# Reshaping a minibinder against a choline-binding protein

Let's begin on the surface our binder covers, part of a choline-binding protein from Lactobacillaceae. Polar groups on its strands lie beside loops bearing aromatic, aliphatic and charged side chains. Our 84-residue minibinder meets this surface mainly through its second and third helices and a trailing loop.

The target sequence: MLKGILSKIMISGTLLVGLMSATAFASTWTISQENVSDSGRWSTLGSSNTKTTNDNDASFNGDALPNWKGYNVKLINSKLEARSSKTGLYLDKTSYAGNNSGLVGYGYYADVRSAPSEPNFSNVKLHFSADHK

The starting binder: MLSDEEFERLLESLAQLLASLGGLPPPRLARAFQELISAAMAAARSRRQRRRAWRVLYRQFMREFRRAKRRHPDSDEPAGSSSQ

Folding the sequences together gives this model.
């Protein structure tokens, strides 16, 4: 039976927690597609990502960023309240936004903004996580 | 090609459609808004029209989204964790 094995696993905690995290709480990237206004103003609310760890940052990676003047991004909750600091959003490069105040088990969104000097509107695609990736 | 007047009527129609979707849960309402703003961006011919579309539709979206959050509190963070 599993009593001795469970005790050994409990003592080695990391293995069981890791397995449970991989099966029950494994976080994935969320692909979000968002319309982004000019001049750093607004974006649409894309797809949500569920936070699964107490990591102090969130992870963002741009998949399609049409405007060369750049974008910034932060984590927000379903009420559009900030849940991280701002960071740059870059094509095919992961960036991290610190001061993550999201709670495990809740869904969060990417708040993408164009540069203040950006004259153009765009549709962007990114993948992101409310956890460190 | 839409005239300015025809574009304004399109925006009014999209805003009314968005208002009719106010019963949707917040995630579905957000998806609907993404589709409506995409349609408006495809129809717009100028920066002025794009800016106008965002102002009209985003304002309507936020009105409906705030109502939807009150009606569908599931998945929201607990009270007291919100940033004021």
């Amino acid at each position: 039976m599993l009593k001795g094995i469970l005790s050994k696993i409990m003592i080695s905690g990391t293995l069981l927690v890791g397995l449970m995290s991989a099966t029950a709480f494994a976080s994935t990237w969320t692909i979000s597609q968002e319309n982004v206004s000019d001049s750093g103003r607004w974006s649409t609310l894309g797809s949500s990502n569920t936070k699964t760890t107490n990591d102090n940052d969130a992870s963002f990676n741009g998949d399609a960023l049409p405007n060369w003047k750049g974008y910034n991004v932060k984590l927000i909750n379903s009420k559009l309240e900030a849940r991280s600091s701002k960071t740059g959003l870059y094509l095919d490069k992961t960036s991290y936004a610190g001061n993550n105040s999201g709670l495990v088990g809740y869904g969060y969104y990417a708040d993408v903004r164009s540069a203040p000097s950006e004259p153009n509107f765009s549709n962007v695609k990114l993948h992101f996580s409310a956890d460190h990736k | 090609m839409l005239s300015d007047e025809e574009f304004e009527r399109l925006l009014e129609s999209l805003a009314q459609l968005l208002a009719s979707l106010g019963g949707l849960p917040p995630p579905r309402l957000a998806r609907a808004f993404q589709e409506l703003i995409s349609a408006a961006m495809a129809a717009a011919r100028s920066r002025r029209q794009r800016r106008r579309a965002w102002r009209v539709l985003y304002r309507q979206f936020m009105r409906e989204f705030r109502r939807a959050k009150r009606r569908h509190p599931d998945s929201d963070e607990p009270a007291g964790s919100s940033s004021q």

Every structure and binding effect here is predicted by computation rather than measured at the bench. Each design is made from the running best and compared with it.

## Design 1: F33Y

We begin with F33Y, which ranks far worse than the starting binder. Phe33, in helix 2, rests against target Thr44, whereas the tyrosine version cannot be placed reliably. Perhaps the added hydroxyl is hard to accommodate there.

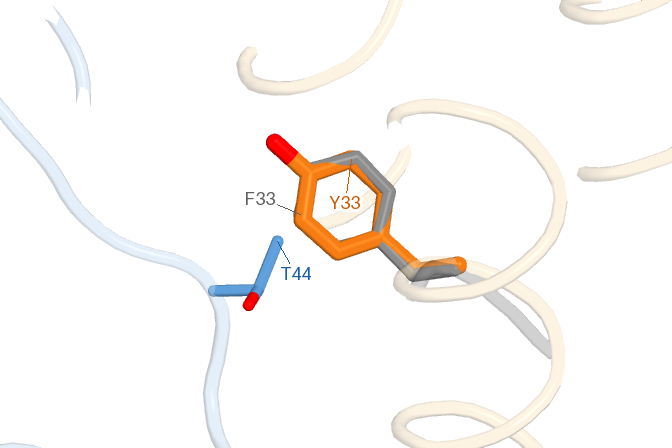
F33Y overlaid on the earlier pose, with the old side chain gray, the new one orange and target Thr44 blue. Each close-up shows one of several predicted models, with close polar atoms joined by dashes; a bond that most other predictions lack is treated as absent in the text.

## Design 2: R50M

R50M is predicted to bind more tightly and becomes the running best. This helix 3 position touches target Phe121 before and after, and methionine's flexible, nonpolar chain plausibly suits the ring. Nearby, binder Arg47 trades its salt bridge with target Asp38 for contact with Pro119.

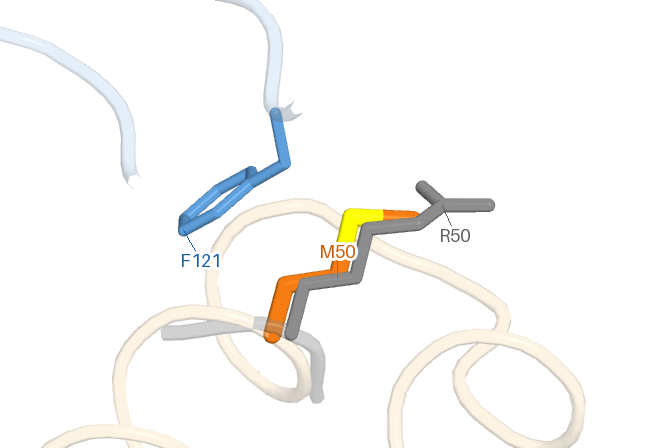
R50M beside target Phe121.

## Design 3: R55Y

With R55Y, the design ranks far worse. Arg55, in helix 3, sits near target Arg41, so tyrosine would remove a possible repulsion. Yet no dependable pose emerges, and the contacts don't explain why.

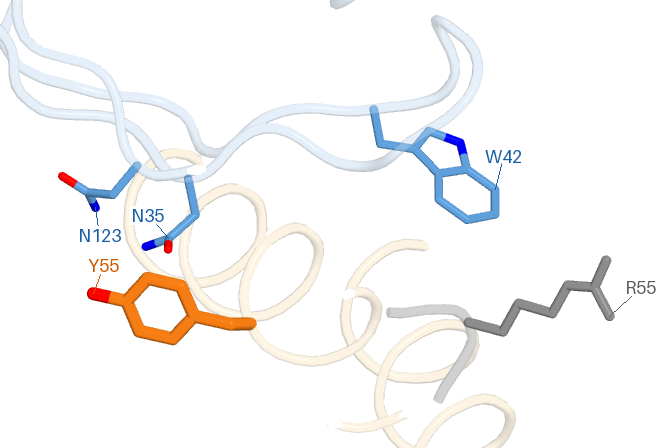
R55Y overlaid on the earlier pose, with target Asn35, Trp42 and Asn123.

## Design 4: S75D

S75D ranks better, and we carry it forward. In the trailing loop, serine has no stable partner, and aspartate only grazes target Ser78. The benefit may be indirect: binder Asp76 gains a hydrogen bond to that serine's backbone, while binder Leu17 and Ala39 reach target Met10 and Ile9.

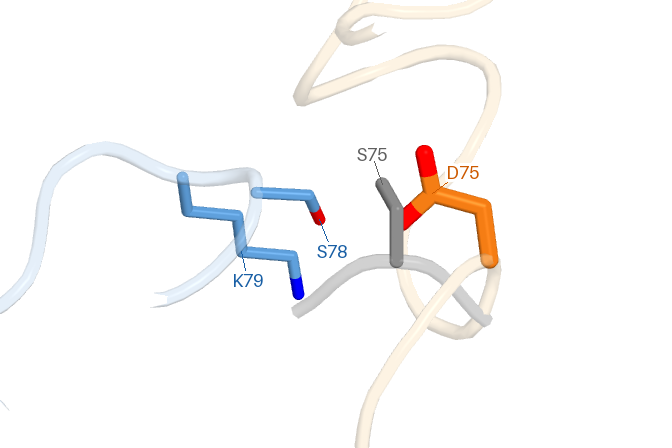
S75D near target Ser78 and Lys79, with the old binder overlaid on the new pose.

## Design 5: M50G

M50G is predicted to bind far more weakly, with no convincing placement. Glycine removes the side chain lying against target Phe121, and its flexibility may also loosen helix 3.

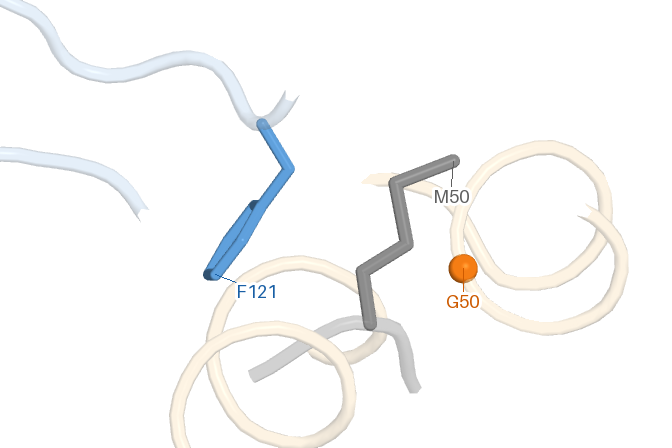
M50G overlaid on the earlier pose, beside target Phe121.

## Design 6: P27F

Next comes P27F, which ranks worse. Pro27, in helix 2, brushes target Leu45, Ser78 and Tyr109, while phenylalanine only skims Val17. Binder Trp54 loses target Val36, and binder Asp76 loses its backbone hydrogen bond to target Ser78. The ring seems to disturb the fit while adding little packing.

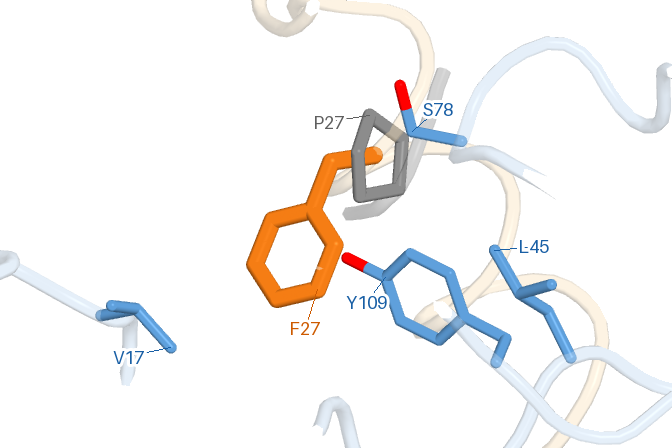
P27F with target Val17, Leu45, Ser78 and Tyr109.

## Design 7: M50R and H72F

Together, M50R and H72F rank worse. Position 50 still meets target Phe121, and loop position 72 has no lasting target contact with either side chain. The contacts offer no explanation, and we cannot blame either mutation alone.

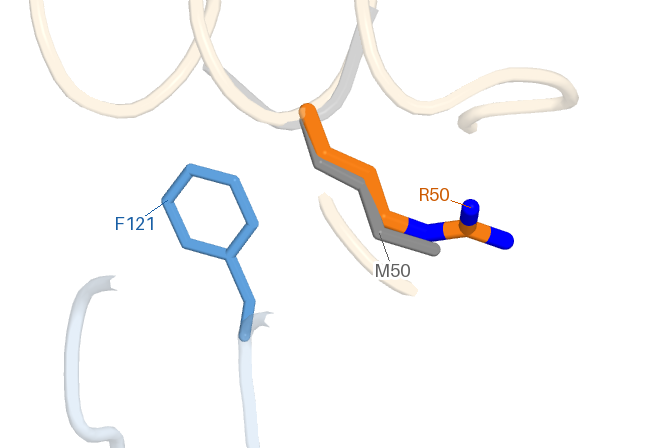
M50R beside target Phe121.

## Design 8: I37Y and R51V

Pairing I37Y with R51V gives a design that ranks far worse and has no reliable pose. Beforehand, Ile37 in helix 2 lies against target Asn35, while Arg51 in helix 3 touches target Phe121 and forms a salt bridge with Asp38. Crowding by tyrosine, loss of charge, or both could be responsible.

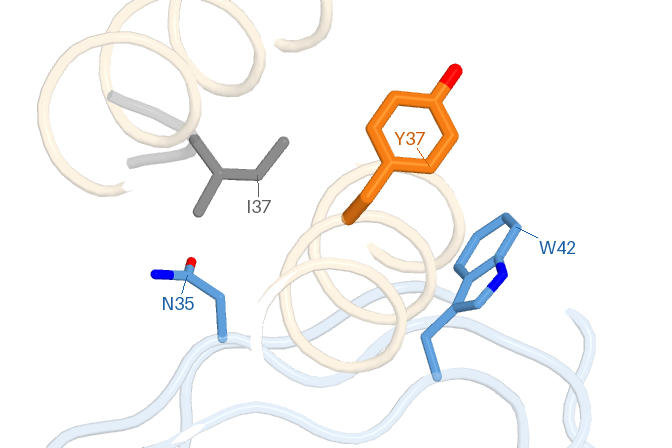
I37Y overlaid on the earlier pose, with target Asn35 and Trp42.

## Design 9: D76V

The D76V design is predicted to bind more weakly. From the loop, Asp76 hydrogen-bonds to both the side chain and backbone of target Ser78. Valine's side chain cannot make these bonds, and its new contact with target Lys79 apparently fails to compensate.

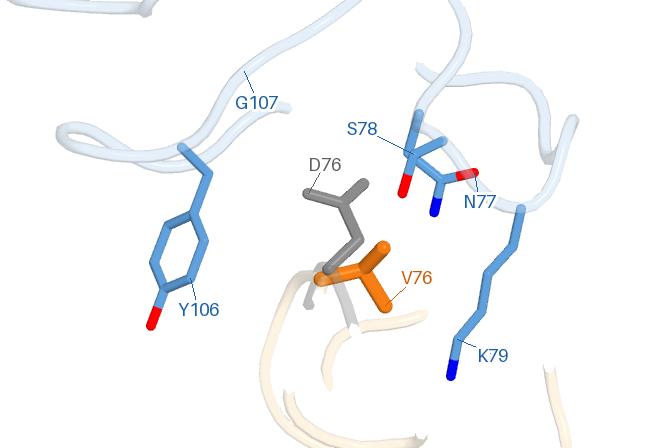
D76V with target Asn77, Ser78, Lys79 and Tyr106.

## Design 10: F33W

F33W ranks worse. Tryptophan keeps the contact with target Thr44, but binder Trp54 and Tyr58 both lose their packing against target Trp42. The larger ring may be nudging the neighboring helix out of place.

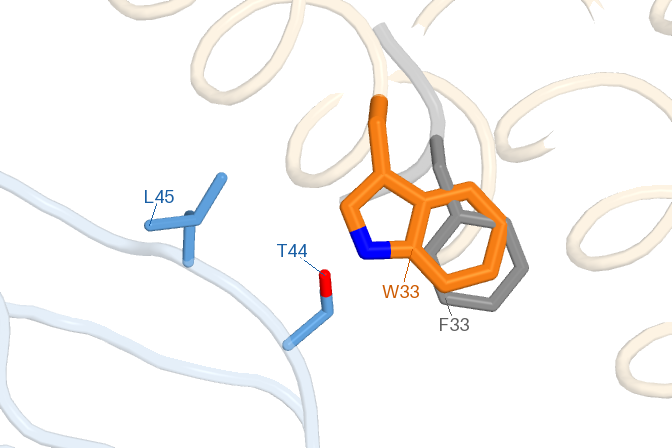
F33W beside target Thr44 and Leu45.

## Design 11: W54Y

With W54Y, the binder is predicted to bind much more weakly. Trp54, in helix 3, spans target Asn35, Val36, Ser37, Trp42 and Phe121. The tyrosine version has no trustworthy pose, probably because its smaller ring cannot cover this broad patch.

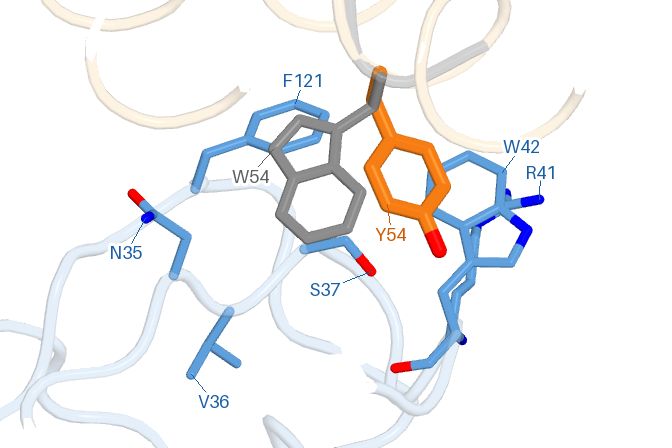
W54Y overlaid on the earlier pose, with target Asn35, Val36, Ser37, Trp42 and Phe121.

## Design 12: R51V

On its own, R51V ranks far worse, so it does harm even without I37Y. Valine still touches target Phe121 but gives up the salt bridge to Asp38, and binder Trp54 loses target Val36. Binder Arg47 picks up the bridge without rescuing the design, suggesting that arginine's reach or charge matters specifically at position 51.

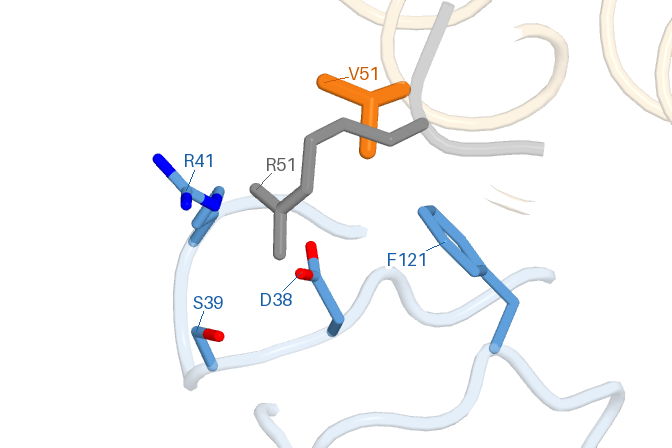
R51V with target Asp38, Ser39, Arg41 and Phe121.

## Design 13: Y58Q and E77Q

Combining Y58Q and E77Q ranks far worse. In helix 3, Gln58 still touches target Trp42 but lacks tyrosine's hydrogen bond to the Ser43 backbone. In the loop, neutral Gln77 keeps only faint contacts, surrendering glutamate's salt bridge to target Arg83 and hydrogen bonds to target Asn77 and Tyr108. The pose also shifts, and either mutation could contribute.

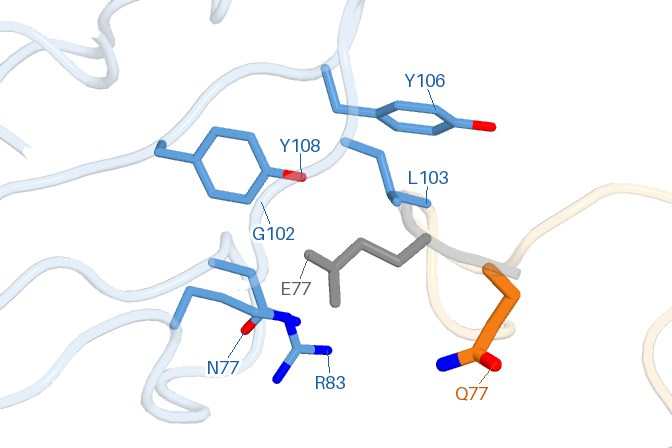
E77Q with target Asn77, Arg83, Leu103, Tyr106 and Tyr108.

## Design 14: G23N and M50R

Together, G23N and M50R rank better, giving a new running best. Loop position 23 has no steady partner on the target before or after, and arginine meets target Phe121 just as methionine does. The contacts don't account for the gain, so the credit stays with the pair.

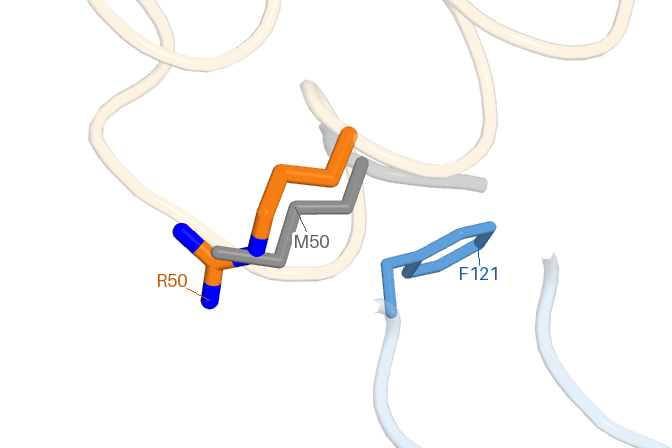
M50R beside target Phe121.

## Design 15: R50F

R50F is predicted to bind far more weakly. Phenylalanine retains contact with target Phe121, but binder Gln34 and Tyr58 lose hydrogen bonds to the target backbone at Leu45 and Ser43. A rigid ring may fit less easily here than flexible arginine or methionine.

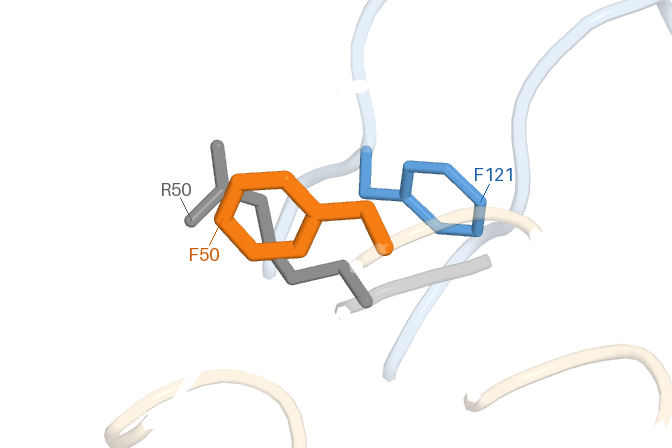
R50F beside target Phe121.

## Design 16: M41K

Now M41K, which ranks far worse. Met41, in helix 2, only lightly touches target Asn35 and Phe121, yet lysine leaves the binder without a credible pose. A charge may be costly in this partly nonpolar setting.

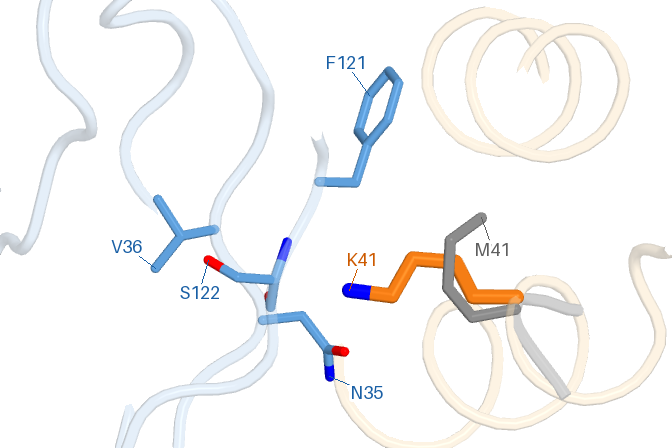
M41K overlaid on the earlier pose, with target Asn35, Val36, Phe121 and Ser122.

## Design 17: A39F and F65Y

A39F with F65Y ranks far worse. In helix 2, alanine sits against target Ile9, which bulkier phenylalanine merely grazes. In helix 3, Tyr65 keeps target Leu45 and hydrogen-bonds to the Ser78 backbone, but leaves Lys79 and Leu80. Binder Tyr58 also loses target Trp42. Lost packing may outweigh the new bond, though we cannot separate the mutations.

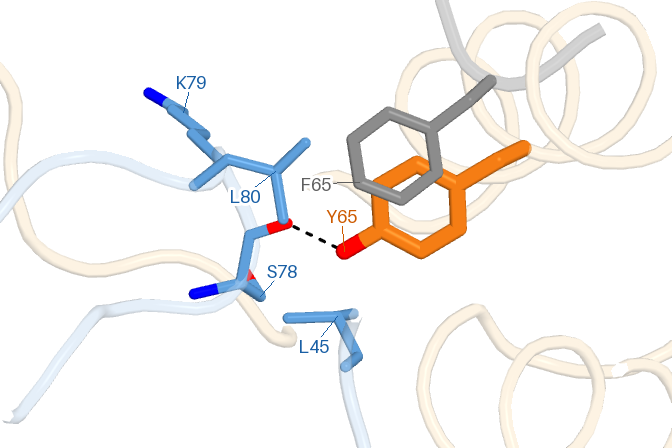
F65Y with target Leu45, Ser78, Lys79 and Leu80.

## Design 18: R31H

R31H is predicted to bind more weakly. Arg31 stretches from helix 2 to target Leu16 and Val17, whereas histidine, perhaps too short, makes no stable contact. Binder Trp54 and Tyr58 also lose their packing against target Trp42.

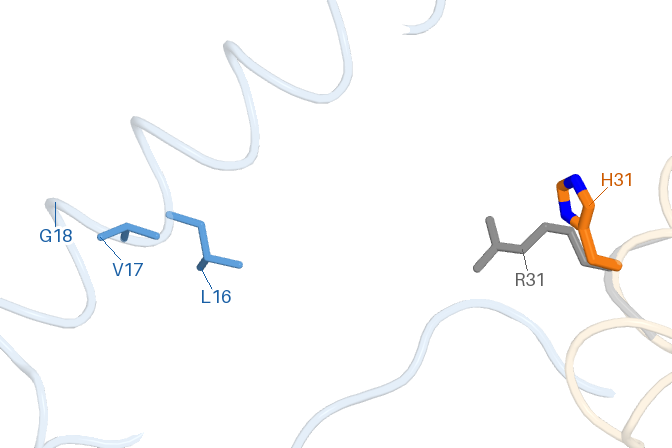
R31H with target Leu16, Val17 and Gly18.

## What this target wants

The overall best is design 14, which ranks far better than the start. It carries G23N and S75D, with position 50 back to arginine.

Its sequence: MLSDEEFERLLESLAQLLASLGNLPPPRLARAFQELISAAMAAARSRRQRRRAWRVLYRQFMREFRRAKRRHPDDDEPAGSSSQ

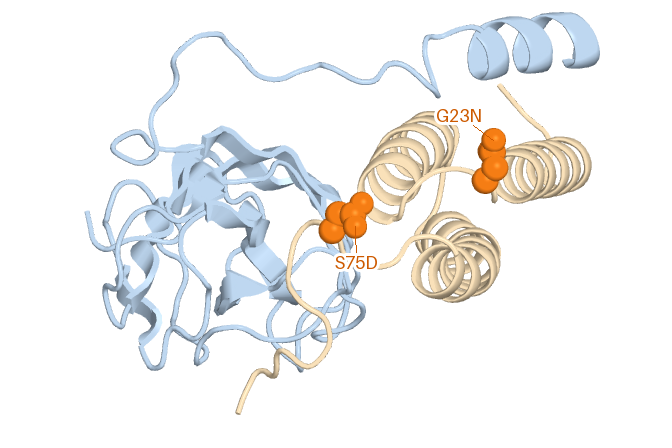
The final complex, with the target pale blue, the binder pale orange and side chains that differ from the start as orange spheres.

The predictions favor an aromatic core of closely fitted shapes: binder Trp54 across the patch around target Trp42, Tyr58 beside it, and Phe33 against target Thr44. Binder Phe65 adds packing, and binder Gln34 and Ser38 hydrogen-bond to target Asn35, although positions 34, 38, 58 and 65 are never tested alone.

Around that core, they favor long, flexible binder side chains: arginine or methionine at 50, methionine at 41, and arginine at 31, 51 and 55. They also favor an acidic trailing loop, with Asp75 and Asp76 near target Ser78 and, less certainly, Glu77 paired with target Arg83.

What they suggest avoiding is shrinking Trp54, enlarging Phe33, putting glycine at 50 or lysine at 41, and trading the polar contacts at 51 or 76 for valine. The aromatic rings tried at 27, 50 and 55 fare poorly too, so extra bulk appears to be no substitute for fit.